Interviewer: The target is a DUF4625 domain-containing protein.

Target sequence: MKRNTIYSIMLLCALSACSGSDDEEQKDMQQPVISEQGITANPIDCQQYHRGDVIPFHYVMTDDQELGAYNIEIHNNFDHHTHSTTATECPMDAQKDPKNPWVYNRDFSIPSGQRTYDARHDIQIPTDIDPGDYHFMIRLTDRAGWQQLHAVAIKIVE

Starting binder: MTKEELVELYKENPREFWEYVDEIGIAIVLFMLDEDEFELVQYFSKEYGLKPREALEAAIEYLLAQ

Predicted structure:
Amino acid sequence: MKRNTIYSIMLLCALSACSGSDDEEQKDMQQPVISEQGITANPIDCQQYHRGDVIPFHYVMTDDQELGAYNIEIHNNFDHHTHSTTATECPMDAQKDPKNPWVYNRDFSIPSGQRTYDARHDIQIPTDIDPGDYHFMIRLTDRAGWQQLHAVAIKIVE
Amino acid sequence: MTKEELVELYKENPREFWEYVDEIGIAIVLFMLDEDEFELVQYFSKEYGLKPREALEAAIEYLLAQ
């Protein structure tokens, strides 16, 4: 009896799953977190830099189990596009076509076994790139591959 | 292997694609995506509660259907 067998198996599996399954708790806290907790984070929305400055990148990353890796990607926003995590209306320069925009993209590993990681990097802004509005994108995965994104609007001036 | 080569592998031999993902780690594959593609994976993960592999698969299938 296929239907009766399926119901019996599903009932037993549901009882096992409901009896304190760690999968349900992990499902509620699956994505890692990109956090400003306990620090002065950098960059923050509407942060301004000069060409040639060093960005003192600092965020705290957390996960309920184990962190994996993160990525920092910076691209121009001269066309005034948006990302799903854009938070603040920052004053923007007039739209323009890029001529020599800054492009930055780096992957970083987090040592195994960590649930909290204090991520710090000195990021050199080149002196010869287009000034203007940029997006600073932080992408984070935990060990299992759950993902988080934090987008920051920044401005690079002369 | 490039993102374009991985897309072709997915189309031609999904089993080998997932074996490669398992070998190198899903984070490496996820960081090959551009920002909009990464956001799409996150969308499926958050909105549908899909596990990382299923969220990546859903994003790939959506993009290929465009």

The structures and binding effects are all computed, and would need experiments to confirm them.

What happens with binder Phe31 to Leu, Leu33 to Glu and Lys46 to Ile?

Designer: Predicted binding is greatly reduced. In the starting binder, Phe31 in helix 3 rests on a broad target patch including Tyr70, Asn71 and Arg139. The backbone of loop residue Leu33 hydrogen-bonds to that arginine, and Lys46 in helix 4 meets target Gln31. The variant cannot be placed reliably, so the cause is unclear.

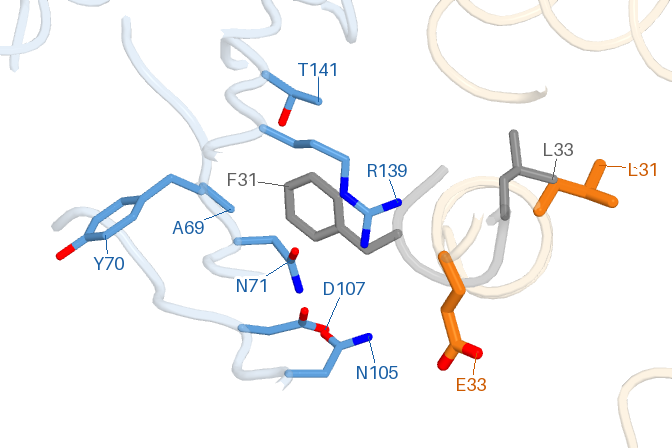
Phe31 to Leu and Leu33 to Glu overlaid on the earlier pose near target Tyr70 and Arg139, with old side chains gray, new ones orange and target residues blue. Each close-up shows one of several predicted models, with close polar atoms joined by dashes; the text goes by what most predictions agree on, which may be fewer bonds.

Interviewer: What about Phe38 to Arg, Ser45 to Tyr and Gly49 to Val?

Designer: That variant is predicted to bind far worse, with no dependable pose. In helix 4, Phe38 lies against target Arg139 and Gln147, and Ser45 against target Trp146, which loop residue Gly49 grazes. Arginine might repel target Arg139, or tyrosine might crowd the tryptophan.

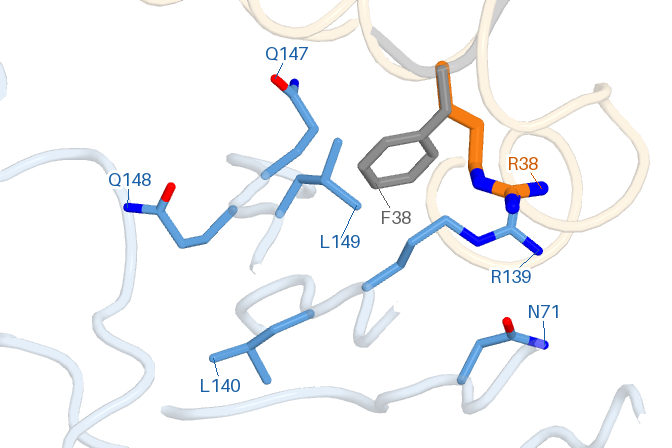
Phe38 to Arg overlaid on the earlier pose near target Arg139 and Gln147.

Interviewer: And Ser45 to Thr with Lys51 to Gln?

Designer: Predicted binding is improved, and this becomes the baseline. Thr45 stays against target Trp146 and adds a hydrogen bond to target Gln147, while loop position 51 remains peripheral. Binder Ile26 also gains contact with target Gly145, and binder Glu35 hydrogen-bonds to target His83. Threonine's extra methyl may help orient its hydroxyl, but neither substitution is tested alone.

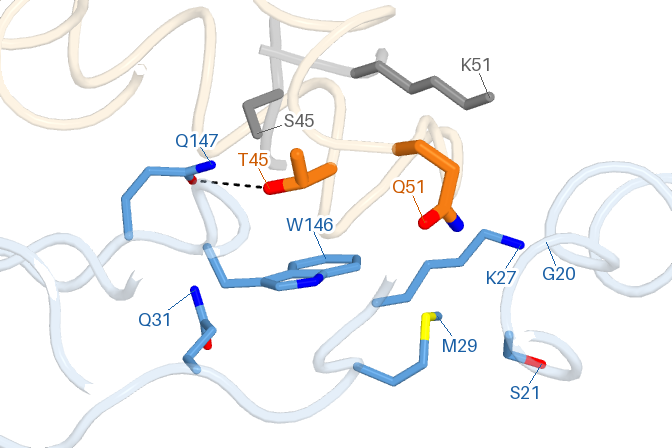
Ser45 to Thr and Lys51 to Gln near target Lys27, Trp146 and Gln147.

Interviewer: On that baseline, how do Phe31 to Leu, Gln42 to Lys and Ala65 to Ser fare?

Designer: Predicted binding is essentially unchanged, so the baseline stays. Leu31 covers the same target patch except Thr141, suggesting that an aromatic ring is dispensable. Lys42 in helix 4 bonds to target Gln147 through its backbone, where glutamine uses its side chain. Position 65 in helix 5 makes no lasting contact. The pose shifts, bringing binder Leu30 onto target Thr141, while binder Thr45 loses its hydrogen bond.

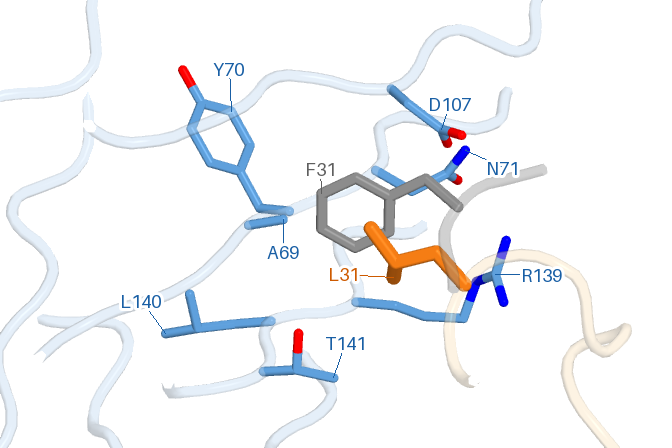
Phe31 to Leu near target Ala69, Tyr70, Asn71 and Arg139.

Interviewer: What comes of Ile26 to Val, Phe31 to Met and Val41 to Glu?

Designer: They are predicted to destabilize the complex greatly. The binder shifts, position 26 in helix 3 moves from target Gly145 to Ala144, and Met31 retains only target Asn71 and Arg139. In helix 4, Glu41 replaces valine's packing against target Gln147 with a hydrogen bond. The thinner packing may explain the loss.

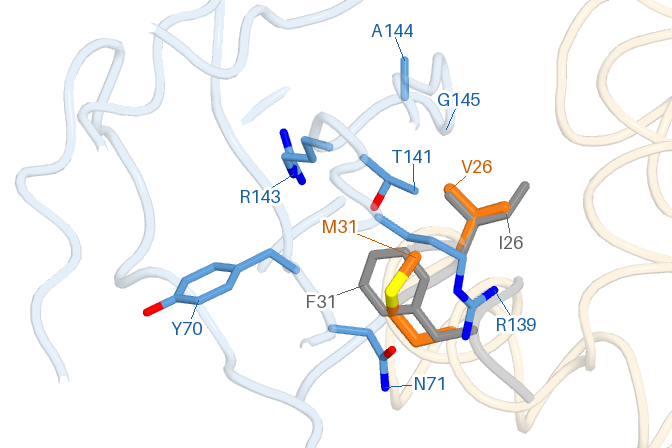
Phe31 to Met and Ile26 to Val near target Asn71, Arg139 and Ala144, with the old binder overlaid on the new pose.

Interviewer: And Ala27 to Leu, Val41 to Ser and Lys46 to His?

Designer: By the model, this variant is far less likely to bind, and its placement is uncertain. The original residues touch target Thr141, Gln147 and Gln31, respectively. Leucine may be too large for alanine's place in helix 3, and serine offers less nonpolar surface than valine.

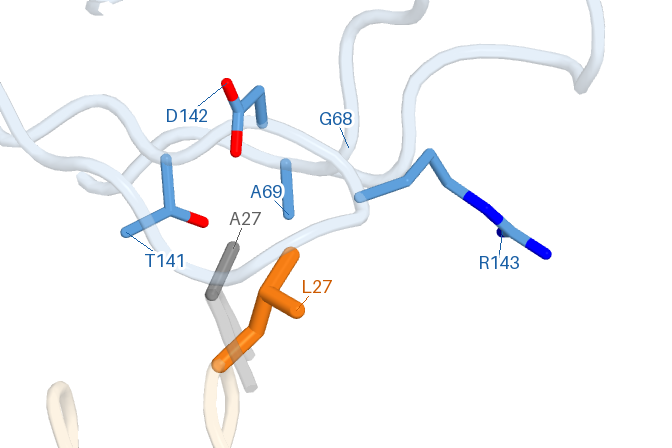
Ala27 to Leu near target Gly68 and Thr141.

Interviewer: What about Lys46 to Ser with Tyr48 to Met?

Designer: Predicted binding is reduced. The short serine loses lysine's contact with target Gln31, while position 48, also in helix 4, has no steady partner either way. Binder Leu33 and Thr45 lose their hydrogen bonds too, so the effect may be partly indirect.

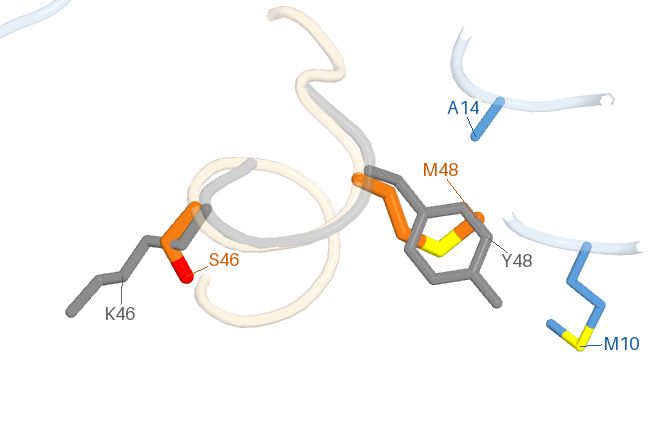
Tyr48 to Met and Lys46 to Ser with target Met10 and Ala14, the old binder overlaid on the new pose.

Interviewer: How do Glu39 to Ser and Pro52 to Ser fare?

Designer: The variant is predicted to bind far worse, and no reliable arrangement emerges. Glu39 in helix 4 normally hydrogen-bonds to target Ser84 and touches target Leu149. Pro52 in helix 5 nestles against target Ala144, Gly145 and Trp146. Serine probably lacks the reach of one or the rigid ring of the other.

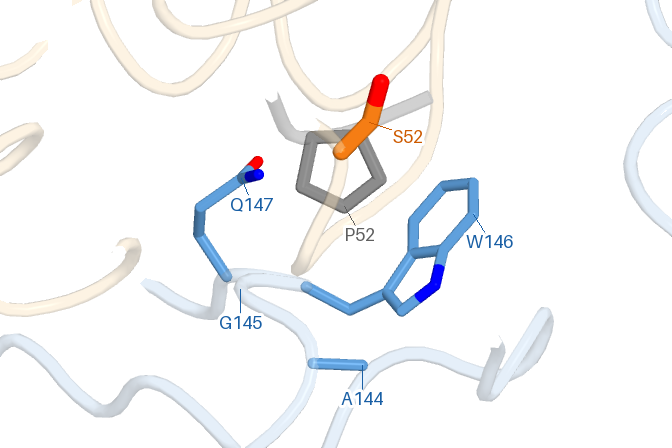
Pro52 to Ser overlaid on the earlier pose near target Ala144, Gly145 and Trp146.

Interviewer: What does Ile28 to Glu do?

Designer: It is predicted to destabilize the complex. In helix 3, isoleucine leans on target Asp107, whereas glutamate only brushes target Ser109. Binder Phe31 also loses its backbone hydrogen bond to target Arg139. A negative charge may sit poorly near the aspartate without a compensating partner.

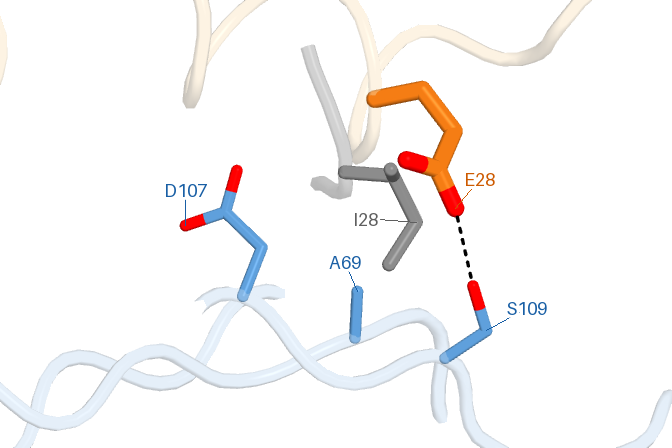
Ile28 to Glu near target Asp107 and Ser109.

Interviewer: And Ile28 to Glu together with Phe31 to Leu and Gln42 to Lys?

Designer: This combination is predicted to bind better and becomes the baseline. Glu28 now forms a salt bridge with target Arg143. Leu31 keeps most of phenylalanine's patch, Lys42 lies against target Gln147, and binder Leu30 gains target Thr141 and Gln147, although binder Thr45 loses its hydrogen bond. Each substitution has appeared earlier without an improvement, so perhaps the smaller leucine lets helix 3 settle where glutamate reaches the arginine.

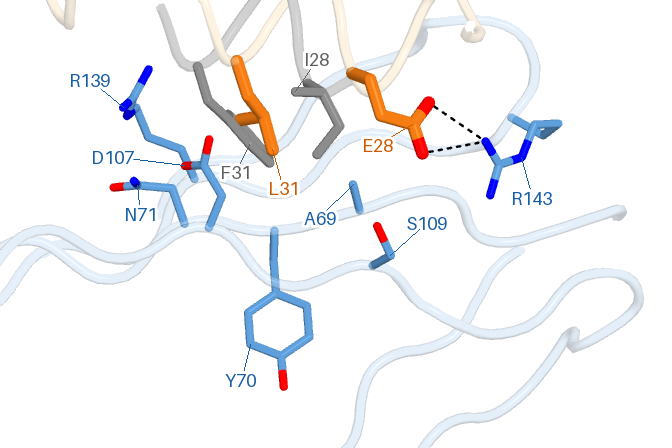
Phe31 to Leu and Ile28 to Glu near target Tyr70, Asp107 and Arg143.

Interviewer: From there, what about Leu33 to Tyr and Lys42 to Thr?

Designer: Predicted binding is reduced. Tyr33 preserves the backbone hydrogen bond to target Arg139. Thr42 hydrogen-bonds to target Gln147 but no longer packs against it, and the pose shifts. That lost packing may matter, though tyrosine could also contribute.

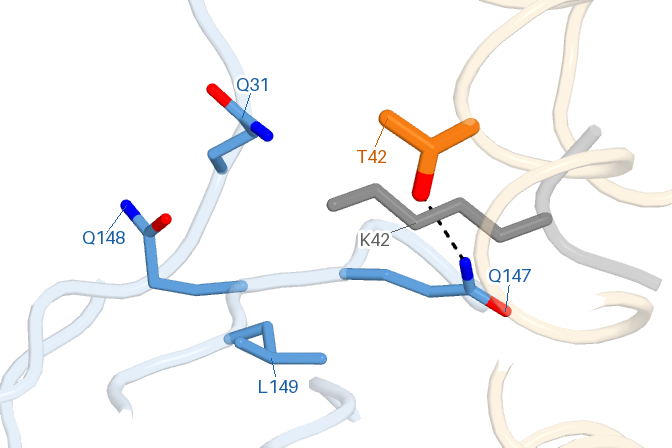
Lys42 to Thr near target Gln147 and Gln148.

Interviewer: What happens with Glu35 to Asn, Val41 to Ala and Lys42 to Arg?

Designer: The model makes binding far less likely. Asn35 in helix 4 avoids glutamate's like-charge encounter with target Glu73 and bonds to target Glu73 and Arg139, but gives up target His83 and Met137. Ala41 scarcely reaches target Gln147, while Arg42 adds target Gln148 and Leu149. The binder moves, losing its Glu28 salt bridge and Leu33 backbone bond, and these losses apparently outweigh the new contacts.

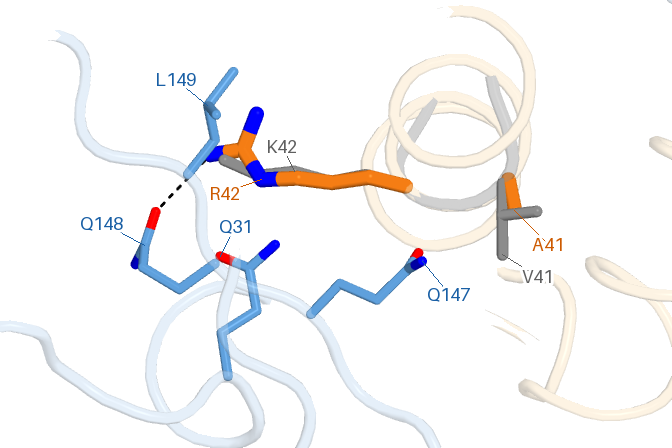
Lys42 to Arg and Val41 to Ala near target Gln147, Gln148 and Leu149, with the old binder overlaid on the new pose.

Interviewer: And Ile26 to Val with Leu50 to His?

Designer: Predicted binding is sharply reduced. Position 26 still touches target Ala144, and loop position 50 still skims target Trp146. Binder Phe38 loses a backbone hydrogen bond to target Gln147, but the contacts do not explain so large a drop.

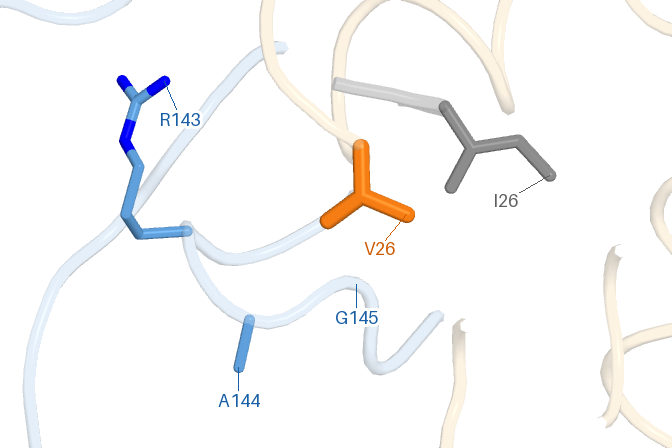
Ile26 to Val near target Arg143, Ala144 and Gly145.

Interviewer: How about Thr45 to Leu and Pro52 to Gln?

Designer: The pair is predicted to destabilize the complex severely, leaving no trustworthy pose. Both original residues sit against target Trp146. Longer side chains may not fit there, and removing proline may loosen the backbone.

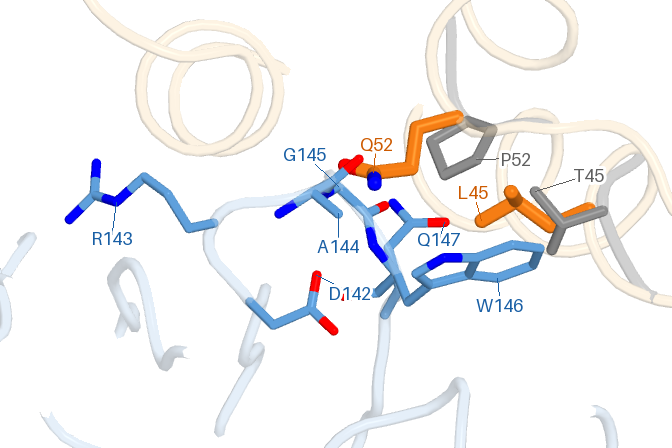
Pro52 to Gln and Thr45 to Leu overlaid on the earlier pose near target Gly145 and Trp146.

Interviewer: What does Lys42 to Gln do?

Designer: It is predicted to stabilize the complex and joins the baseline. The restored glutamine keeps the bond from its own backbone to target Gln147, and its side-chain amide bonds to that residue's backbone. This suggests that lysine is not the source of the earlier combination's gain.

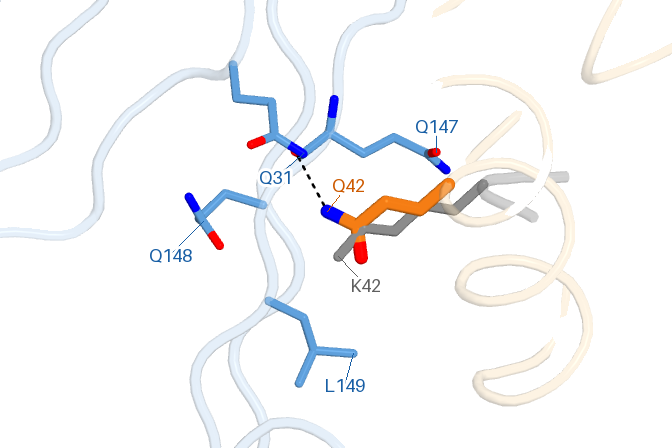
Lys42 to Gln near target Gln147 and Gln148.

Interviewer: And Phe38 to Trp?

Designer: Predicted binding is about the same, so phenylalanine stays. Tryptophan keeps the contacts with target Arg139 and Gln147 and adds a hydrogen bond to target Thr141. However, binder Leu30, Leu33 and Glu35 lose contacts with target Thr141, Arg139 and Met137, respectively, which may cancel the benefit.

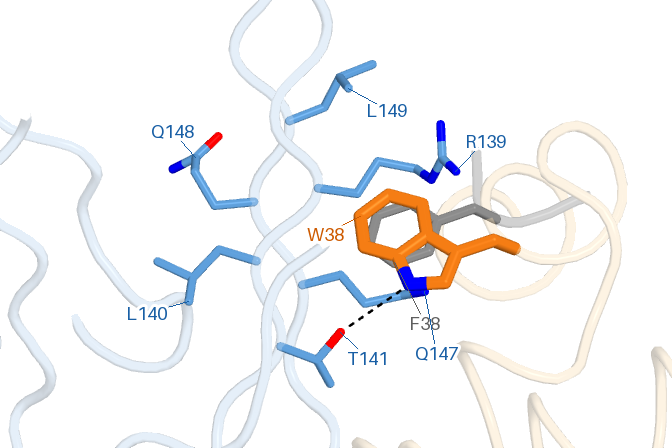
Phe38 to Trp near target Arg139, Thr141 and Gln147.

Interviewer: Which design comes out best overall?

Designer: The one carrying Ile28 to Glu, Phe31 to Leu, Ser45 to Thr and Lys51 to Gln. It is predicted to bind far better than the start, with a confidently modelled interface.

Final binder: MTKEELVELYKENPREFWEYVDEIGIAEVLLMLDEDEFELVQYFTKEYGLQPREALEAAIEYLLAQ

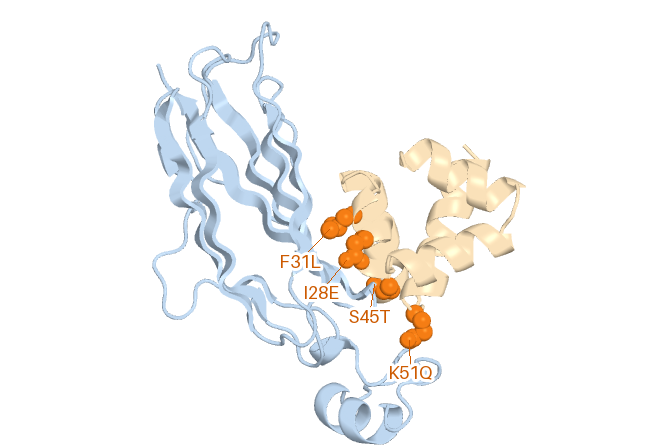
The final complex, with the target pale blue, the binder pale orange and side chains that differ from the start as orange spheres.

Interviewer: What does this target want from a binder?

Designer: The predictions favor nonpolar packing along the target stretch from Arg139 to Leu149, supported by polar contacts. In binder helix 3, that means Ile26, a small Ala27 and Leu30, with leucine or phenylalanine at 31. Glu28 is favored only in the setting that includes Leu31, where it reaches target Arg143.

In helix 4, they favor an aromatic residue at 38, with Val41 and Gln42 against target Gln147, and glutamates at 35 and 39 facing target His83 and Ser84. The binder's compact Thr45 and Pro52 suit target Trp146, while its Leu33 backbone engages target Arg139.

The predictions argue against bulk at binder positions 27 and 45, positive charge at 38, shortening Ile26, and replacing Val41 or Pro52. Those warnings remain tentative, because each comes from variants with several substitutions.